# Editing a minibinder against a WecB/TagA/CpsF glycosyltransferase

The target was a bacterial glycosyltransferase of the WecB/TagA/CpsF family. The site was a largely helical surface, rich in aromatic and aliphatic side chains and bordered by arginines and loops.

Target sequence: MKVEILGISVDRVGMAETLARVEQFITERKPRLVITPNVDHLIKTRKDREFKRIYDKADLAVPDGVPLLWAARFLGTPLVERVNGTDLFEALCGRAAERGYKVFFLGAAPGVAAKAAAVLRQRHPKLQVAGTYSPPFDFFSDFAENQQIENMIRAAQPDILFVGLGAPKQEKWIHRHIARLGVPVSIGIGASFEYVAGLTRRAPRWMQRTGLEWLHRVLESPGRYWRRYLLEDLAFFPLVVAQRMRLALRRQVPRPAY

Starting sequence of the 84-residue minibinder: MSEVDKRFLSDLRYHFEEFPPILLSVIYMITVATGDAAFAIAMAAIIYIATFIMIVRFYRRRKAGGSDADDKLDDWEDRYRRYR

Folding the sequences together gives this model.
């Protein structure tokens, strides 16, 4: 069962069902893409047709942020719970340790994925990390480098590939290569390697619970384009309001009394 | 008027002229979703205040000559961290 928010289908799943669906994909051995939509991703799909098409073909889309839960409830089709990408990354590594699944970490600055692997193995001593790799910044169009990455992943034979390159780059990379990797589950996890490695501070728990984690992330990256990204992401709210109004007009249903 | 000053005034114009309809959408959506108008208003206020603080901080930093480092950081950041 899925909920459509701004043209993107999000699965009505919590953490437990997400883990079960990933285990099912591993058993099926067909290459699967798991995505973790958030406010910024939904806004980006409106401006990037390739990213939108990749999102439409994803095999599982889990709700990464509290604003998506608000939007789904506001639209009349509530989601189960937030399945944050970093929480999912950690939970899948725990499940992988329990079940003997092998994981591979691709992305981040040199040493960061390896440090995240070390932290997770300390928490889960049975975790099998088949490899880690941090490609050079400009690797995306480098044919030889990508062949080496594909060979490395195929040799490692992971059950789950975690890609930390940031959206939409991580999803575009997975989509381009997924047929040749021999990996049943590939997941873009953004900055989760950095969070687990302790190099980037996650929002305080009160911000996570109140739905402000997205704002914290925008404010933590005060680059040249912060205003553009914040303003673009804030468009999420009026766009979802417009979606509700269009749905009400099509159904010709009386407005709720509030 | 310098380019830094022009950018600051543009940011302020947005903050006062274009932001209120967005804040109403935030309040409306969160109130309906949670049933808690006080919470929704608090969230909108936090967004409004945080955005204003960022506008002032960027203006002060640019008046102090920090804008070139920001351009290089933005070219690099797409790789690792902006959002999940």
């Amino acid at each position: 069962m899925k909920v459509e928010i701004l043209g993107i289908s999000v699965d009505r799943v919590g953490m437990a069902e997400t883990l079960a669906r990933v285990e099912q994909f591993i058993t099926e051995r067909k290459p699967r893409l798991v995505i973790t939509p958030n406010v910024d991703h939904l806004i980006k799909t409106r401006k990037d047709r390739e990213f939108k098409r990749i999102y439409d073909k994803a095999d599982l889309a889990v709700p990464d942020g509290v604003p998506l839960l608000w939007a789904a409830r506001f639209l009349g089709t509530p989601l189960v719970e937030r399945v944050n990408g970093t929480d999912l990354f950690e939970a899948l590594c725990g499940r992988a340790a329990e079940r003997g699944y092998k994981v591979f970490f691709l992305g981040a600055a040199p040493g960061v994925a390896a440090k995240a692997a070390a932290v997770l193995r300390q928490r889960h001593p049975k975790l099998q990390v088949a490899g880690t790799y941090s490609p050079p910044f400009d690797f995306f169009s480098d044919f030889a480098e990508n062949q080496q990455i594909e060979n490395m992943i195929r040799a490692a034979q992971p059950d789950i590939l975690f890609v930390g390159l940031g959206a939409p780059k991580q999803e575009k990379w997975i989509h381009r290569h997924i047929a040749r990797l021999g990996v049943p589950v590939s997941i873009g996890i953004g900055a989760s390697f950095e969070y687990v490695a302790g190099l980037t501070r996650r929002a305080p728990r009160w911000m996570q619970r109140t739905g402000l984690e997205w704002l914290h992330r925008v404010l933590e990256s005060p680059g040249r384009y912060w205003r553009r990204y914040l303003l673009e992401d804030l468009a999420f709210f009026p766009l979802v309001v417009a979606q509700r109004m269009r749905l009400a007009l099509r159904r010709q249903v009386p407005r709720p009394a509030y | 008027m310098s380019e830094v000053d022009k950018r600051f005034l543009s940011d302020l114009r947005y903050h006062f002229e274009e932001f209120p309809p967005i804040l109403l959408s935030v309040i409306y959506m969160i109130t309906v979703a949670t049933g808690d108008a006080a919470f929704a208003i608090a969230m909108a206020a936090i967004i409004y205040i945080a955005t204003f603080i960022m506008i002032v901080r960027f203006y002060r930093r640019r008046k102090a000559g920090g804008s070139d480092a920001d351009d290089k950081l933005d070219d690099w950041e797409d790789r690792y961290r902006r959002y999940r």

Nothing was measured in the lab: structures and outcomes alike were computed.

At the start, the binder's first helix lay across target W70, F74, L234 and F237, and its second helix across target L212, W214 and W226. Near the binder's C terminus, Y80 reached target A109. Each trial was built on the running best and compared with it.

## Trial 1: R7M

Under R7M, predicted binding was essentially unaffected. Binder R7, in the first helix, had sat near target R227, whereas methionine made no lasting contact. Removing a like-charge pairing can help, but the repulsion here may have been too weak to matter. The edit was dropped.

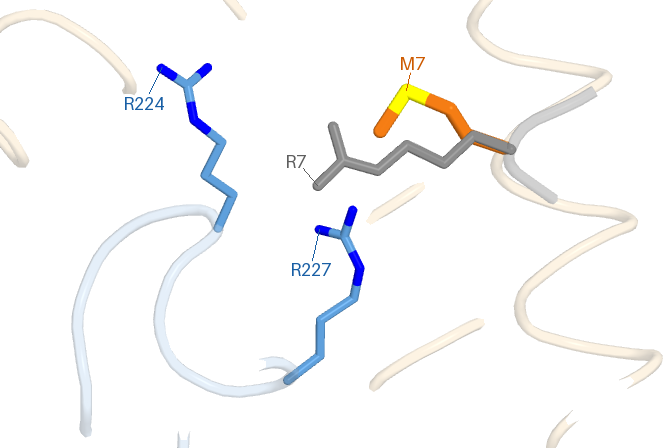
R7M near target R224 and R227, with the old side chain gray, the new one orange and target residues blue. Only one of the repeated predictions is pictured each time, with dashes for its possible hydrogen bonds; only those that persist from model to model count as bonds in the text.

## Trial 2: F19L

F19L was predicted to strengthen binding. Binder F19, also in the first helix, had rested against target L234, which leucine only grazed. The binder shifted, however, and its I22 gained contact with target P238. The smaller side chain plausibly let the helix settle more comfortably, since the local contact alone would not explain a gain. This variant became the running best.

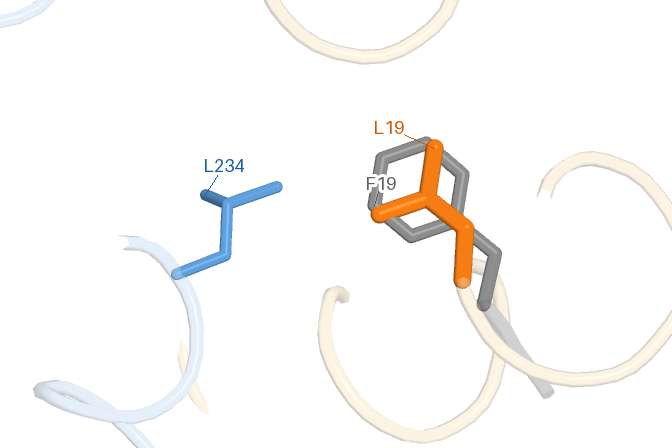
F19L beside target L234.

## Trial 3: M29I and R79Y

The computed verdict on M29I with R79Y was neutral. Binder M29 had lain among target A71, F74, F237 and V240; isoleucine gave up A71 and added W70 and V241, apparently an even hydrophobic trade. In the binder's last helix, position 79 exchanged a faint contact with target G166 for one with F137. The pose moved, bringing binder R82 against target F137 but also near the like charge of target K169. Neither edit was kept.

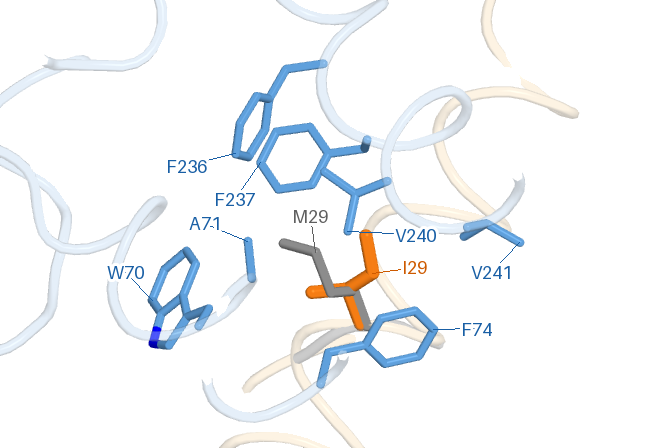
M29I among target W70, A71, F74, F237, V240 and V241.

## Trial 4: E77W

In this binder, E77W did not appreciably alter modelled binding. Binder E77, in the last helix, had leaned on target F137. Tryptophan lay against target P222 instead, and binder R84 picked up target G190. The large ring seemed to relocate a contact without improving on it, and the edit was set aside.

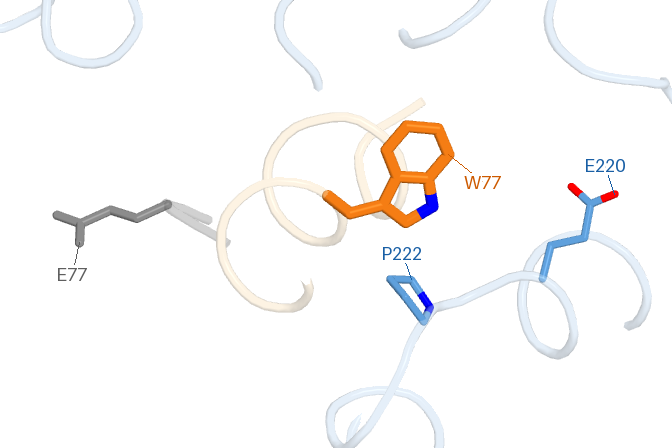
E77W near target E220 and P222, with the old binder superposed on the new pose.

## Trial 5: R84M

With R84M, binding was expected to stay level with the running best. The binder's terminal arginine had only brushed target A109, P110 and F137, and methionine found no stable partner. As the pose shifted, binder D74 met target P222 while binder R7 left target R227. So loosely held a terminus probably had little to lose. R84 stayed.

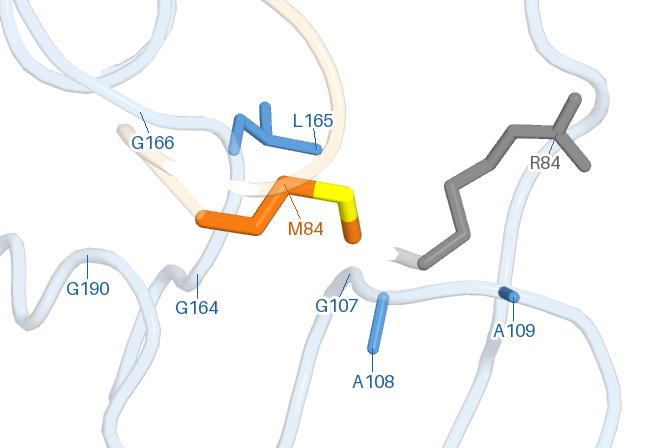
R84M near target A109, L165 and G190, with the old binder overlaid on the new pose.

## Trial 6: S25N and R84M

For the binder carrying S25N and R84M, predicted association was on par with the running best. In the first helix, asparagine kept serine's contacts with target F237 and P238 and added V241, though a polar amide presumably gains little from such greasy neighbours. The pose changed, and binder M84 skimmed target K44 and Y229 in place of the loops that arginine had brushed. Neither edit went forward.

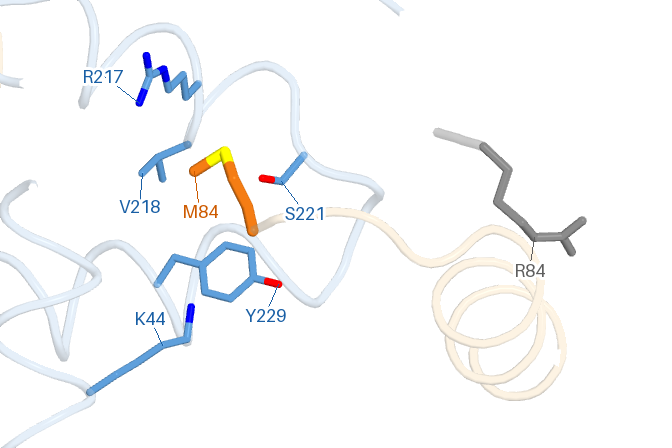
R84M near target K44, S221 and Y229, with the old binder superposed on the new pose.

## Trial 7: R82M

Under R82M, computed binding was about the same. In the binder's last helix, a glancing contact with target S221 became a closer one. A small polar serine offers methionine little hydrophobic surface, which may be why this brought no benefit. The running best stood.

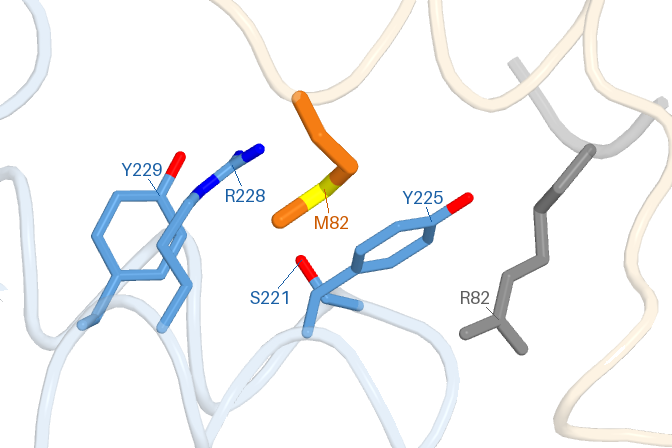
R82M near target S221, Y225, R228 and Y229, with the old binder overlaid on the new pose.

## Trial 8: D78F and R82T

D78F with R82T was predicted to leave binding roughly unchanged. Binder D78 had formed a salt bridge with target R224, whereas phenylalanine lay against target Y225 and Y229. Position 82 remained marginal, moving from target S221 to D40 and Y229. Binder W76 also gained target A109 and F137, and binder Y83 gained target A167. The new packing may simply have offset the lost ion pair. Both edits were dropped.

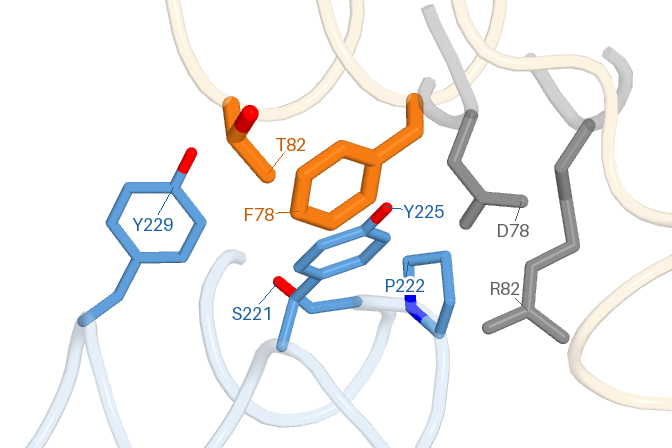
D78F and R82T near target S221, P222, Y225 and Y229, with the old binder superposed on the new pose.

## Trial 9: E77R

The charge reversal E77R was computed to be neutral for binding. Glutamate's contact with target F137 disappeared, the binder shifted, and arginine held on to nothing consistently. Together with E77W, this suggested that the interface depended little on binder position 77. The edit was not retained.

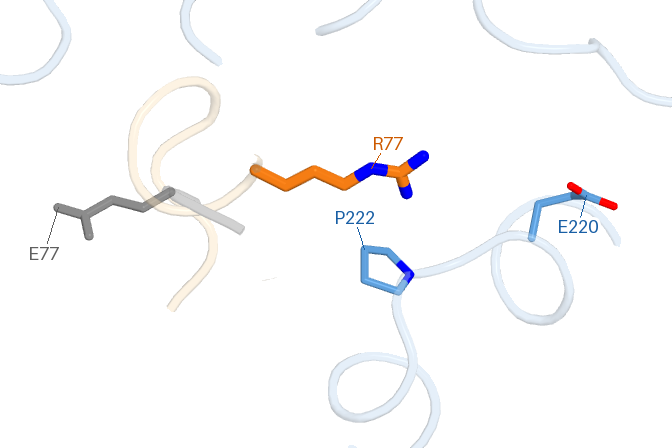
E77R near target E220 and P222, with the old binder overlaid on the new pose.

## Trial 10: D75F

In this binder, D75F made little difference to predicted binding. Binder D75, in the last helix, had made salt bridges with target K44 and R228, while phenylalanine had no regular partner. In the altered pose, binder E77 paired with target R224 and binder Y83 met target L165, although binder F58 left target W226. The rearrangement perhaps compensated for the lost bridges. D75 stayed.

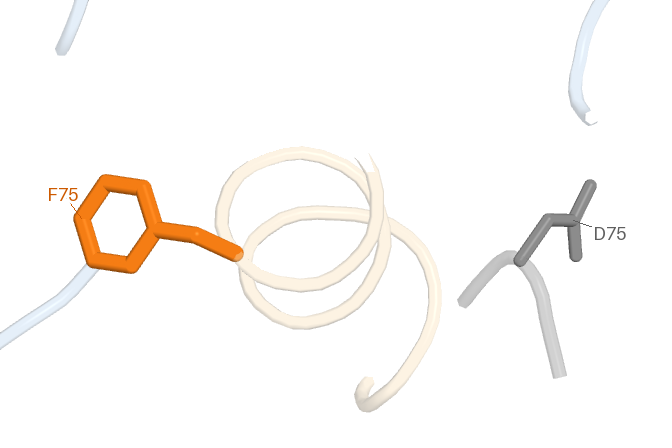
D75F with the old binder superposed on the new pose and no target residue near enough to draw.

## Trial 11: I47W and D78W

With I47W and D78W, binding was expected to increase relative to the running best. In the second helix, binder I47 had touched target W214 and L234. Tryptophan kept both, added target L230 and F237, and hydrogen-bonded to the L230 backbone, which an isoleucine side chain cannot do. At binder position 78, the salt bridge to target R224 gave way to packing against S221 and R224; an indole makes a good surface for arginine.

Elsewhere, binder I30 and I46 gained target F237 and W214 respectively, binder R7 and T51 lost their packing, and binder R62 approached the like charge of target R227. Greater burial plausibly explained the gain, but neither tryptophan was tested alone. Both entered the running best.

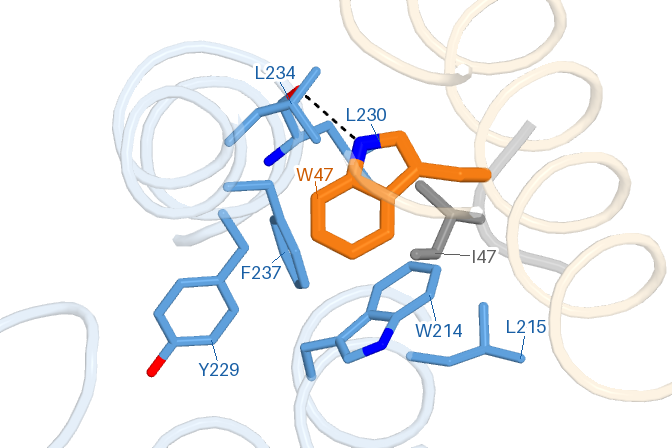
I47W among target W214, L230, L234 and F237.

## Trial 12: W78E and Y80L

For the binder carrying W78E and Y80L, predicted association was strongly disfavored relative to the running best. Binder Y80 had nestled among target A109, P110, P136 and F137, with a hydrogen bond to the F137 backbone, and leucine kept none of this. Glutamate at 78 lost tryptophan's packing against target S221 and R224 and only grazed Y225.

The binder moved, losing backbone hydrogen bonds from its D70 and L73 to target R224 and a salt bridge from its D74 to target K169, while its R81 gained a hydrogen bond to target Y229. The two rings probably anchored this segment, though their shares could not be separated. Both edits were rejected.

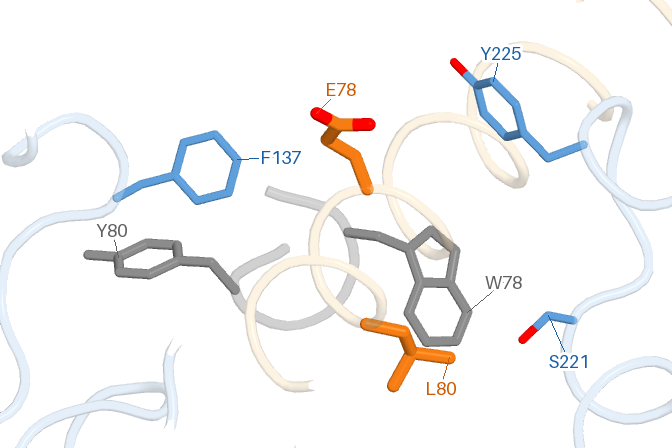
W78E and Y80L near target F137, S221 and Y225, with the old binder overlaid on the new pose.

## Trial 13: M43H

Under M43H, modelled binding was largely unaffected. In the second helix, histidine kept methionine's contact with target L212, added W70 and hydrogen-bonded to the target T210 backbone. Binder I46 gained target L215, and binder A50 replaced M54 against target L230. The cost of burying a polar ring may have cancelled the new bond. M43 stayed.

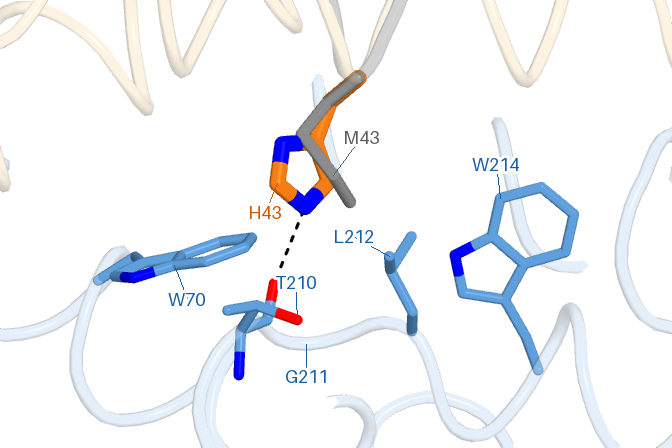
M43H beside target W70, T210 and L212.

## Trial 14: W47I and F58D

W47I with F58D was predicted to strengthen binding. Restoring isoleucine kept target W214 and L234 but surrendered L230, F237 and the backbone hydrogen bond. Farther along the second helix, binder F58 had lain against target P222, G223 and W226; aspartate retained W226 and formed a salt bridge with target R227.

Binder R62 no longer sat near that arginine, while binder R7 packed against it again. Binder Y14 gained a hydrogen bond to the target L230 backbone and binder A50 met target W214, although binder M29 and M54 lost target W70 and L230 respectively. Better charge pairing around target R227 was a plausible cause, but the reversion could also have contributed. Both edits were carried forward.

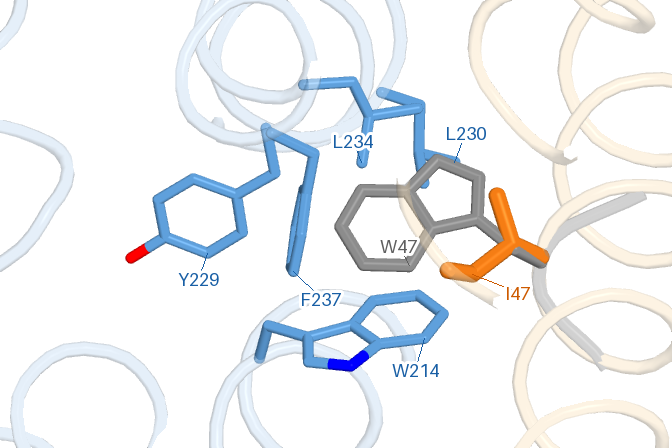
W47I among target W214, L230, L234 and F237.

## Trial 15: A33V and E77L

The computed verdict on A33V with E77L was destabilizing for binding. In the first helix, binder A33 had sat against target W70, and valine reached R73 and F74 as well. Binder L77 lost glutamate's contact with target F137. Meanwhile, binder F39 came off target W70, and binder I46 and A50 came off target W214. Because position 77 had tolerated other replacements, valine wedging the surfaces apart seemed the likelier cause, although it was never tested alone. Neither edit was kept.

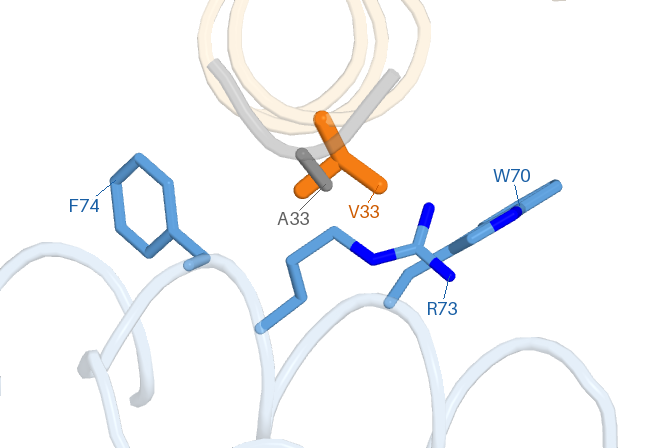
A33V against target W70, R73 and F74.

## The overall best: F19L, F58D and D78W

The best design came from trial 14 and differed from the start by F19L, F58D and D78W. Its predicted binding was far better than the starting design's, and its interface was modelled with confidence.

Final sequence: MSEVDKRFLSDLRYHFEELPPILLSVIYMITVATGDAAFAIAMAAIIYIATFIMIVRDYRRRKAGGSDADDKLDDWEWRYRRYR

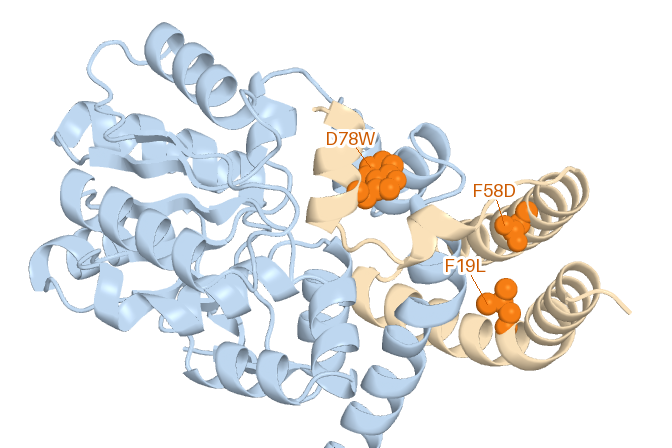
The final complex, with the target pale blue, the binder pale orange and side chains that differ from the start as orange spheres.

## What this target wants from a binder

The predictions favored a broad hydrophobic face. Binder I22, V26, Y28, M29, I30 and A33 covered the patch around target W70, F74, L234 and F237, while binder M43, I46, I47, M54 and I55 covered target L212, W214 and W226. More bulk was not reliably useful: leucine was preferred to phenylalanine at 19, and isoleucine sufficed at 47.

Along the target's basic rim, the favored design placed acids, with binder D11 and D58 at target R227, binder D74 at target K169, and the replaceable binder D75 at target R224 and R228. Its last helix presented aromatics, with W78 against target S221 and R224, and W76 and Y80 in the loops around target F137. Binder positions 7, 77, 82 and 84 tolerated the single edits tried.

The predictions argued most strongly against removing the rings at binder positions 78 and 80 together and, more tentatively, against enlarging binder A33 where it met target W70.